# Shaping a minibinder for an N-acetylglutamate synthase

How can a small protein grip a surface that mixes charges with aromatic rings? The site on this GNAT-family N-acetylglutamate synthase from Dysgonomonas presents acidic and aromatic side chains on helices and loops, with arginines on neighbouring strands. Burying a charge costs it water, while covering a ring takes a side chain of suitable shape.

Target sequence: MKVLKYNKTYKDQVLELLNLNTPEYFAPEERDDLIYYLNNFTDNYFVIEDEENTILLGCGGYNITDDLRTARISWDIIHPVAQRKGVGSLLTNYRLNEIIKISTVEIVSVRTSQLVYPFYERFGLELREVVPDFWAKGFDMYRLDCKVTDLRIKIK

Starting binder, 65 residues: RNRVERKGSKDPDVDRFVFFEFMGGVILLRIFYKDGTWELLDPSDPRYQEFYDELSPEDIEELYR

Folding the sequences together gives this model.
Amino acid sequence: MKVLKYNKTYKDQVLELLNLNTPEYFAPEERDDLIYYLNNFTDNYFVIEDEENTILLGCGGYNITDDLRTARISWDIIHPVAQRKGVGSLLTNYRLNEIIKISTVEIVSVRTSQLVYPFYERFGLELREVVPDFWAKGFDMYRLDCKVTDLRIKIK
Amino acid sequence: RNRVERKGSKDPDVDRFVFFEFMGGVILLRIFYKDGTWELLDPSDPRYQEFYDELSPEDIEELYR
């Protein structure tokens, strides 16, 4: 397994990853949100293929805020068959290793869900805010962040 | 914060609409119609401002808080 840069040939497969995680982890209306993201914000978006290069096991990226001080972890979606195979950790460590080299970035942040947020705590991010029904009815937003200097990452 | 929802609209086909901060400061609009469909608009859609004009000053404070 290795991390690859997203390009438009992956779009349908990324949307299928979302479909496979809907409605358990994502609301149906978030499909339009992902399409908007994929059309506009993929400068730092990545995918992981299986060993045979036949399916995507996961995807996710990061985006730097306009003031250049915060990196937001963006649109992490893991294939259900791969959720216990370390795909999320590989992708997160890869991105955090890139982010720590960006001299203007002071904070790493993520908006996620009540089901997923403990995963990000393992990297040093701390829960700061919960907003009920933010994504859709029944889909609460959990915002986690920390200083880059407080990250717990495996150096590559 | 960074999200407001209004039930109903001047458009009788609309059940509710939601403005929310998407990322990087972009505020998107999701419209839920009474027939169970929805759509997503960004500020470039001419209808976006019409829905924005239905927000109260309190709604705007909440959205940008």
């Amino acid at each position: 397994m290795k991390v690859l840069k997203y390009n438009k040939t992956y779009k349908d497969q990324v949307l299928e990853l979302l479909n496979l995680n809907t409605p358990e982890y994502f609301a149906p209306e978030e499909r339009d949100d992902l399409i908007y993201y994929l059309n506009n914000f993929t400068d730092n978006y990545f995918v992981i293929e299986d060993e045979e290069n036949t399916i995507l096991l996961g995807c996710g990226g990061y985006n730097i805020t306009d003031d250049l001080r915060t990196a937001r972890i963006s649109w992490d979606i893991i294939h259900p068959v791969a959720q216990r195979k370390g795909v999320g950790s590989l992708l997160t460590n890869y991105r955090l290793n890139e982010i720590i080299k960006i001299s203007t970035v002071e904070i790493v942040s993520v908006r996620t869900s009540q089901l997923v947020y403990p995963f990000y705590e393992r990297f040093g991010l701390e829960l700061r805010e919960v907003v009920p029904d933010f994504w859709a009815k029944g889909f609460d937003m959990y915002r986690l962040d920390c200083k880059v200097t407080d990250l717990r990452i495996k150096i590559k | 914060r960074n999200r407001v929802e209004r039930k109903g609209s001047k458009d009788p086909d609309v059940d509710r609409f939601v403005f929310f901060e998407f990322m990087g400061g972009v505020i998107l609009l999701r419209i839920f119609y009474k027939d169970g469909t929805w759509e997503l608009l960004d500020p470039s859609d001419p209808r976006y401002q019409e829905f924005y004009d239905e927000l109260s000053p309190e709604d705007i404070e909440e959205l940008y808080r």

All structures and binding effects here are predicted by computation, with no experimental measurement behind them. Substitutions are always in the binder, and target residues are labelled as such. Each variant is compared with the working design, the best so far, which stays in place unless a replacement is stated.

## 1. Positions 3 and 20

Problem: R3, on the first strand, hydrogen-bonds to the backbone of target D133 and F134 and rests against F134. F20 only grazes target D33. What follows from R to K at position 3 with F to L at position 20?

Solution: The modelled interface deteriorates sharply, and no reliable binding pose emerges. Lysine may not reproduce arginine's hydrogen bonding, but either substitution could be responsible.

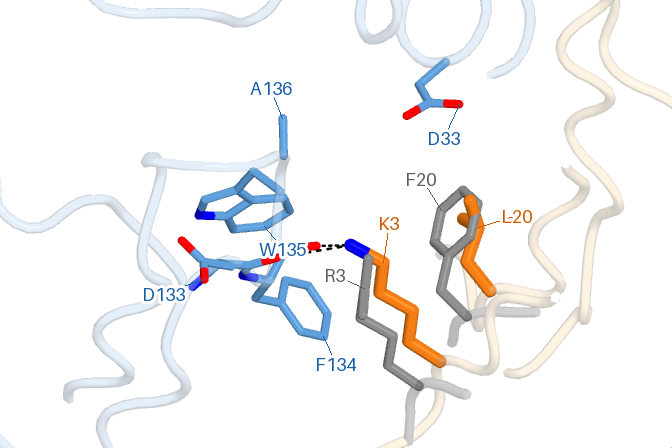
Positions 3 (R to K) and 20 (F to L) near target D33, D133 and F134, with old side chains gray, new ones orange and target residues blue. Only one of the repeated predictions is pictured each time, with dashes for its possible hydrogen bonds; the discussion ignores those that don't recur across predictions.

## 2. Position 40

Problem: L40, on the fourth strand, lies against target D32. How does L to E at position 40 fare?

Solution: It is predicted to be severely damaging, leaving the pose uncertain. A carboxylate beside target D32 and D33 would plausibly be repelled.

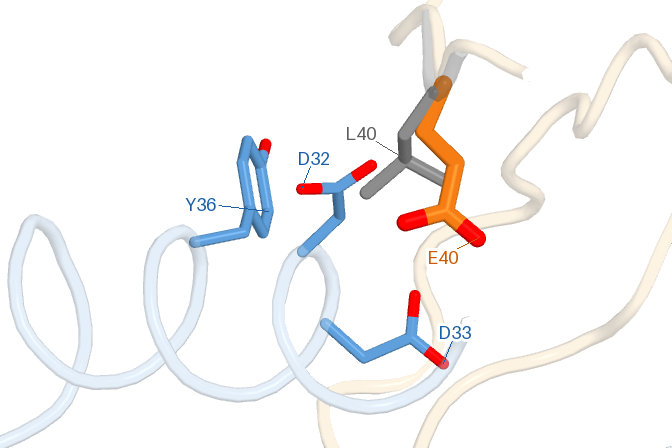
L to E at position 40, overlaid on the earlier pose, near target D32, D33 and Y36.

## 3. Position 22

Problem: F22, on the second strand, nestles against target D33, Y36, Y37 and F41. What does F to M at position 22 do?

Solution: The predicted effect is strongly negative, with no dependable pose. Flexible methionine probably cannot replace a flat ring in this aromatic cluster.

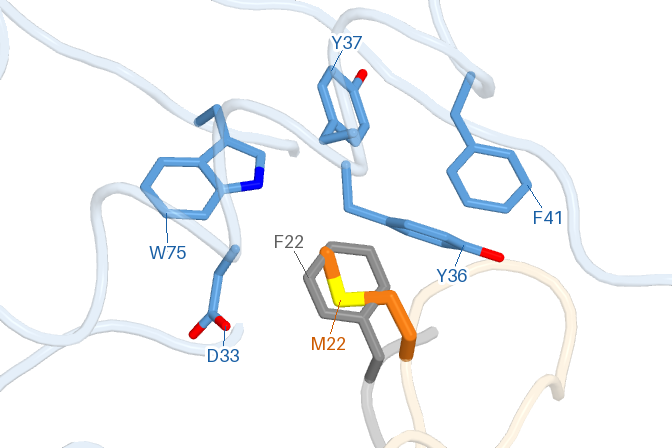
F to M at position 22 among target D33, Y36, Y37 and F41.

## 4. Positions 21 and 30

Problem: E21 forms salt bridges with target R72 and R111 and a backbone hydrogen bond to R111. R30, on the third strand, touches target E29 and pairs with target D33. What about E to L at position 21 with R to K at position 30?

Solution: The modelled interface deteriorates greatly and the binder's placement becomes uncertain. Both substitutions alter salt-bridging residues, so the cause is unresolved.

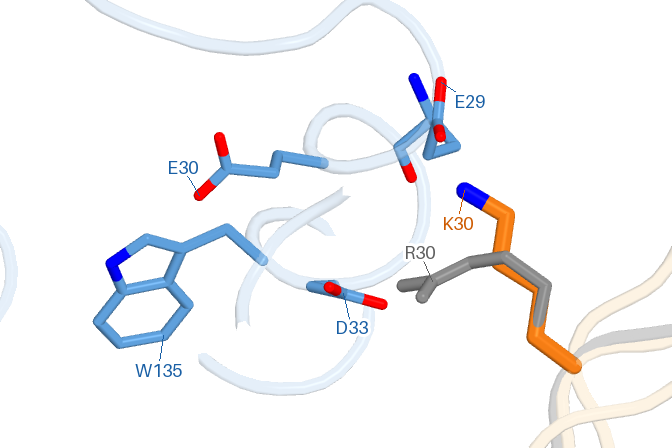
R to K at position 30, overlaid on the earlier pose, near target E29 and D33.

## 5. Position 21

Problem: With second-strand E21 bridging target R72 and R111, what is the effect of E to M at position 21?

Solution: The modelled interface improves, and this variant becomes the working design. M21 merely brushes target R111 and F134, binder N2 gains a hydrogen bond to target R111, and binder M23 leaves target F41. Perhaps the salt bridges did not repay the cost of desolvating glutamate, though the contacts alone do not explain the gain.

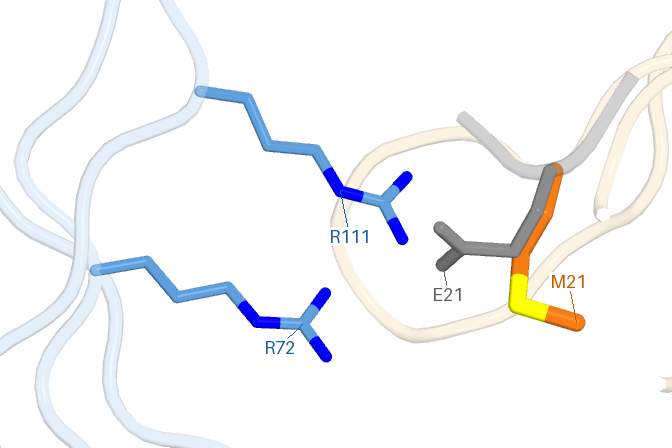
E to M at position 21 beside target R72 and R111.

## 6. Position 40

Problem: L40 now touches both target D32 and D33. How does L to W at position 40 compare?

Solution: The predicted effect is heavily negative, and no trustworthy pose is found. The indole may be too bulky to sit against this helix.

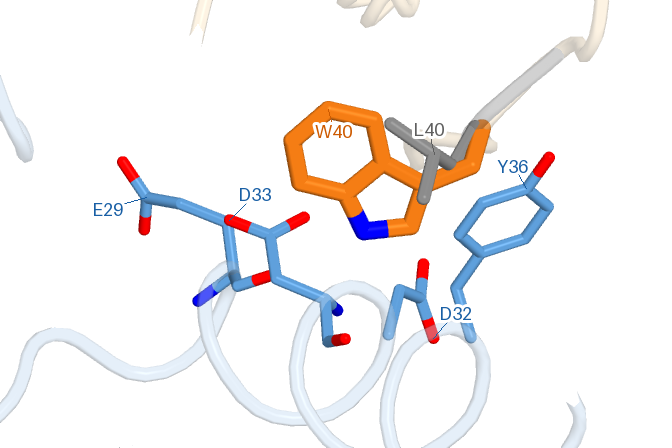
L to W at position 40, overlaid on the earlier pose, near target D32, D33 and Y36.

## 7. Position 32

Problem: F32, on the third strand, covers target E29. What comes of F to K at position 32?

Solution: This is predicted to be highly damaging. Despite its complementary charge, K32 hardly reaches target E29, suggesting that the ring's broad surface matters more.

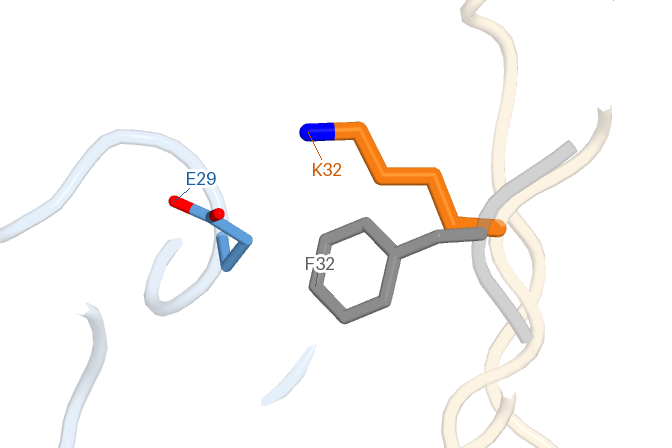
F to K at position 32 beside target E29.

## 8. Positions 23 and 56

Problem: M23, on the second strand, contacts target Y37, N63 and R72, while loop residue S56 has no lasting target contact. What results from M to Q at position 23 with S to T at position 56?

Solution: The modelled interface improves greatly, and both substitutions enter the working design. Q23 lies against target Y37 and F41, T56 still makes no steady contact, and binder W38 loses its hydrogen bond to target D32. A polar side chain may suit this partly polar patch, although neither substitution is tested alone.

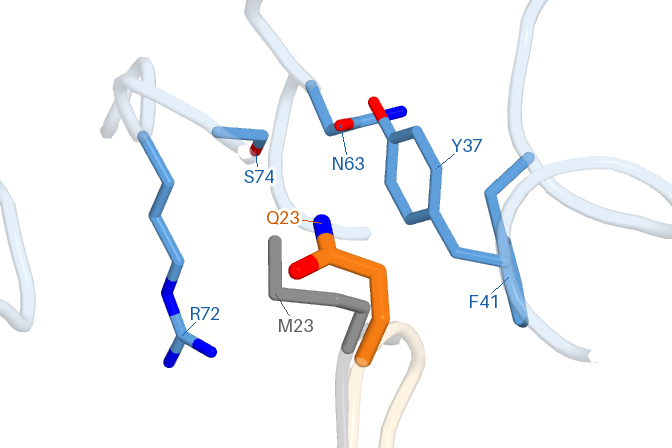
M to Q at position 23 near target Y37, F41, N63 and R72.

## 9. Position 42

Problem: Loop residue D42 touches target Y36 and hydrogen-bonds to it. How does D to I at position 42 fare?

Solution: The predicted effect is negative. I42 keeps the packing but cannot accept a side-chain hydrogen bond, which likely explains the decline.

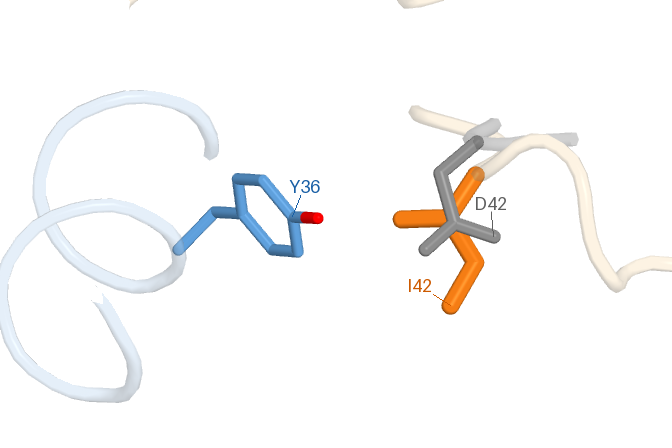
D to I at position 42 beside target Y36.

## 10. Positions 3 and 30

Problem: R3 touches target F134 and hydrogen-bonds to its backbone. R30 does likewise with target E29 and pairs with target D33. What happens with R to K at both positions 3 and 30?

Solution: The pair is predicted to be very damaging, with no credible pose. Charge is conserved, so arginine's reach or forked hydrogen-bonding group probably matters at one or both positions.

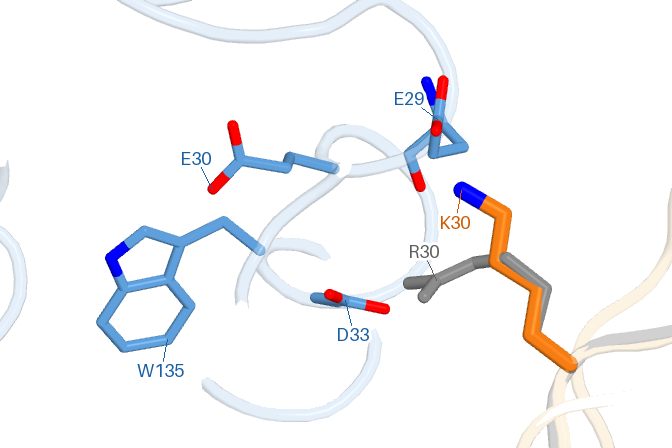
R to K at position 30, overlaid on the earlier pose, near target E29 and D33.

## 11. Positions 3 and 28

Problem: R3 engages target F134, and third-strand L28 leans on target Y36. What about R to Q at position 3 with L to N at position 28?

Solution: The modelled interface deteriorates drastically, and the pose is unresolved. Losing arginine's interactions, leucine's nonpolar cover, or both could account for it.

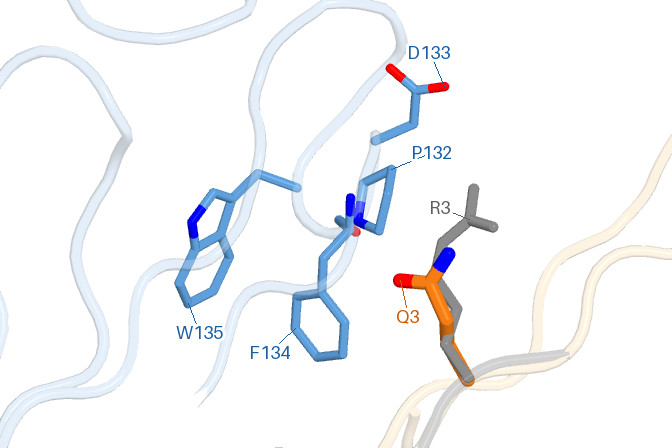
R to Q at position 3, overlaid on the earlier pose, near target D133 and F134.

## 12. Position 24

Problem: Loop residue G24 skims target F41. What does G to P at position 24 bring?

Solution: It is predicted to be tolerated, with essentially no change, and is not carried forward. P24 meets target R72 and binder L40 gains packing against target D33, apparently without net benefit.

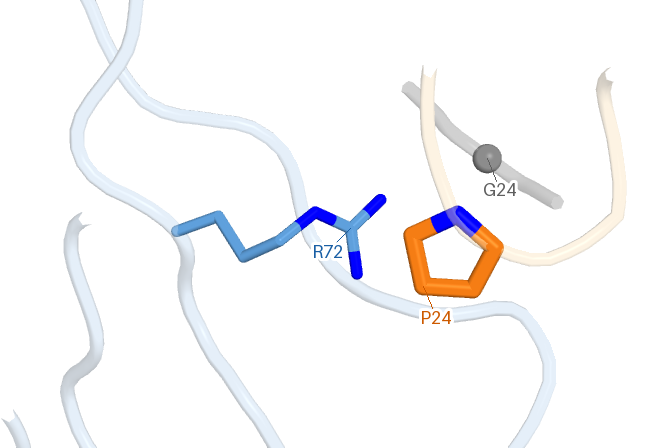
G to P at position 24 near target R72, with the old binder overlaid on the new pose.

## 13. Positions 23 and 32

Problem: Q23 contacts target Y37 and F41, and F32 covers target E29. What follows from Q to T at position 23 with F to Y at position 32?

Solution: The combination is predicted to be advantageous and becomes the working design. T23 adds contact with target N63, while Y32 keeps its packing and hydrogen-bonds to target E29. Binder R3 gains packing on target D133, and binder W38 regains its bond to target D32. A ring with a hydroxyl plausibly suits glutamate, but the credit cannot be divided.

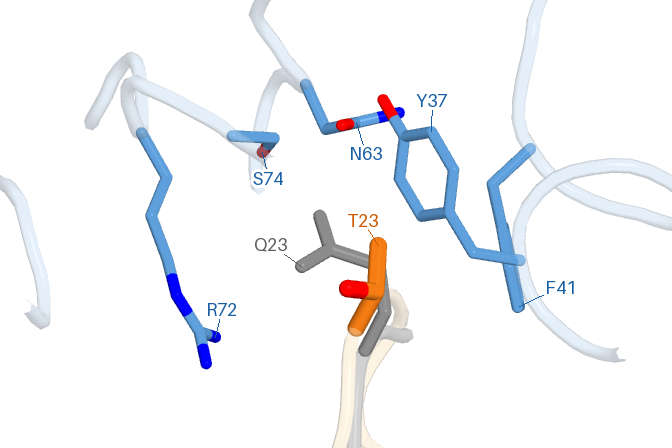
Q to T at position 23 near target Y37, F41 and N63.

## 14. Positions 3 and 40

Problem: R3 grips target D133 and F134, while L40 rests on target D32 and D33. How does R to L at position 3 with L to N at position 40 compare?

Solution: The predicted effect is strongly negative, without a reliable pose. Leucine lacks arginine's hydrogen-bond donors and asparagine offers less nonpolar surface, so either might be costly.

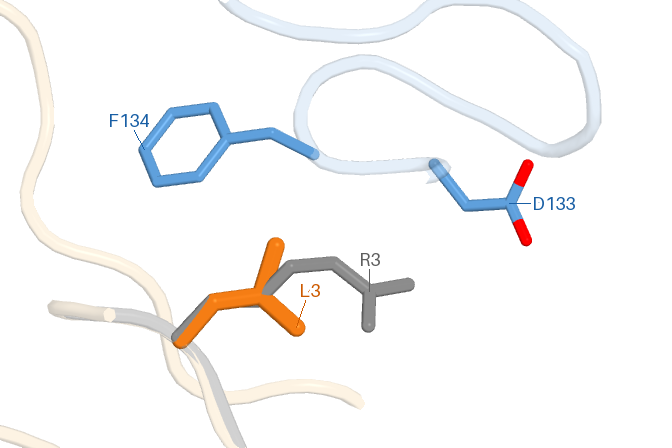
R to L at position 3, overlaid on the earlier pose, beside target D133 and F134.

## 15. Position 40

Problem: L40 sits against acidic target D32 and D33. What is the effect of L to R at position 40?

Solution: The modelled interface deteriorates steeply. R40 touches target D32, D33 and Y36 and hydrogen-bonds to the D32 backbone, and binder R30 gains a bond to the target W135 backbone. However, binder W38 and D42 lose their hydrogen bonds to target D32 and Y36, respectively. The longer side chain seems to disturb its neighbours.

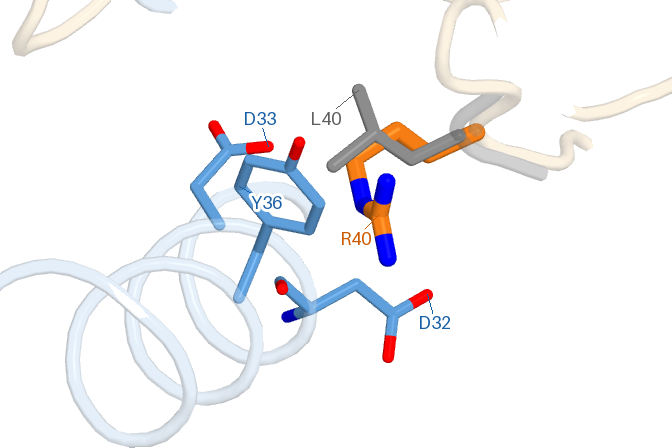
L to R at position 40 near target D32, D33 and Y36.

## 16. Positions 3 and 42

Problem: R3 hydrogen-bonds to the backbone of target D133 and F134, and D42 to target Y36. What comes of R to Y at position 3 with D to G at position 42?

Solution: Together they are predicted to be severely damaging. Y3 lies against target V131 and F134 without those bonds, G42 scarcely meets target Y36, and binder R1 loses its salt bridge to target E129. Packing apparently cannot replace the polar contacts.

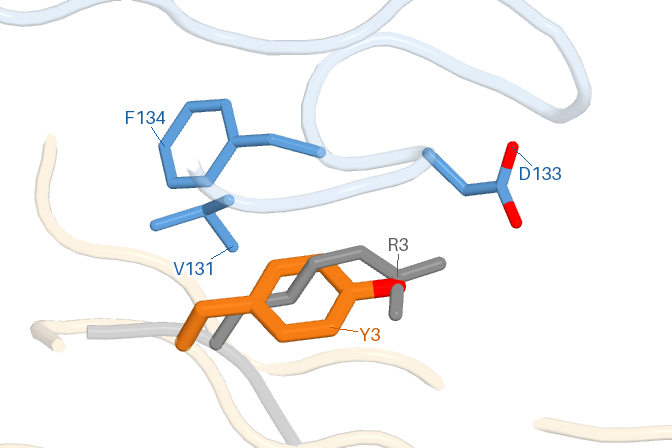
R to Y at position 3 near target V131, D133 and F134.

## 17. Positions 20 and 40

Problem: F20 grazes target D33 and F134, and L40 touches target D32 and D33. What about F to L at position 20 with L to M at position 40?

Solution: The predicted effect is large and negative. L20 settles on target F134, M40 contacts target D32 and Y36, and binder R30 bonds to the target W135 backbone. Yet binder F22 loses target Y36 and F41, and binder W38 loses its bond to target D32. Either substitution may have unsettled the aromatic cluster.

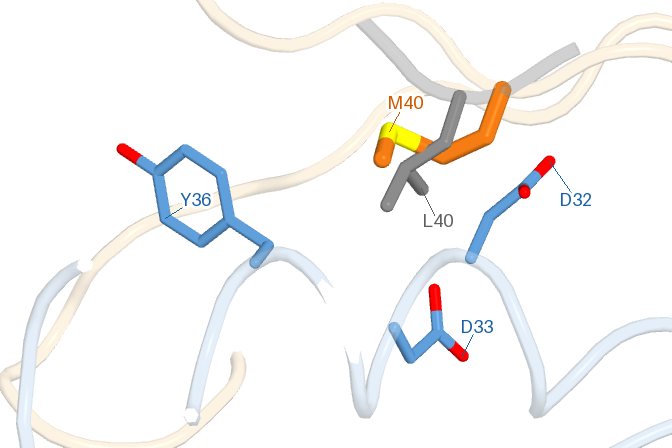
L to M at position 40 near target D32, D33 and Y36.

## 18. Positions 39 and 40

Problem: E39 only brushes target D32, while neighbouring L40 rests on target D32 and D33. What results from E to N at position 39 with L to Q at position 40?

Solution: The modelled interface deteriorates sharply. N39 makes no lasting contact, Q40 hydrogen-bonds to target D33 and the D32 backbone, and binder F20 gains packing on target D33. Binder M21 loses the backbone hydrogen bond it makes to target R111 in the working design, and binder D42 its bond to target Y36. The new bonds seem not to offset these losses.

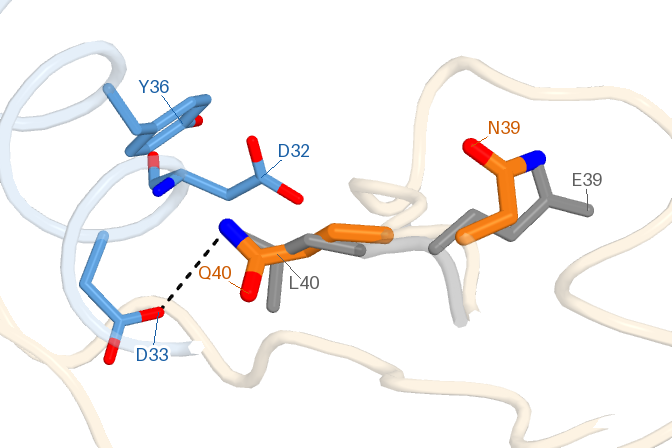
L to Q at position 40 and E to N at position 39 near target D32, D33 and Y36.

## What this target wants

Variant 13 is the best overall, with a confidently modelled interface predicted to be far better than the starting one. It carries M21, T23, Y32 and T56.

Final sequence: RNRVERKGSKDPDVDRFVFFMFTGGVILLRIYYKDGTWELLDPSDPRYQEFYDELTPEDIEELYR

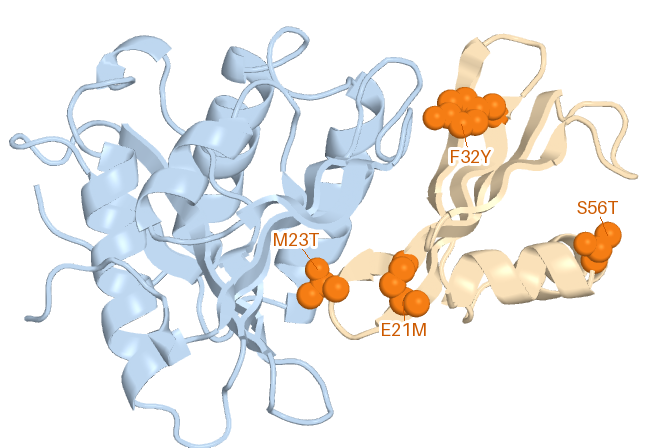
The whole final complex, with the target pale blue, the binder pale orange and side chains that differ from the start as orange spheres.

Along the target's helical face, the predictions favor aromatic and compact nonpolar side chains, even beside acids. Binder F22 fills the cluster of target Y36, Y37 and F41, with L28 also on Y36. Binder Y32 and W38 combine ring packing with hydrogen bonds to target E29 and D32, respectively. Position 40 prefers leucine, and position 42 an acceptor such as aspartate for target Y36. Methionine is favored over glutamate at position 21, and a polar, uncharged residue appears to suit position 23.

The predictions also favor keeping binder R3 against target D133 and F134 and binder R30 against target D33, although these arginines are only ever replaced alongside another substitution. Binder R1 and N2 add polar contacts to target E129 and R111.

The changes to avoid, on these predictions, are removing the rings at positions 22 and 32, placing charge or bulk at position 40, and gaining a local contact at the expense of neighbouring ones.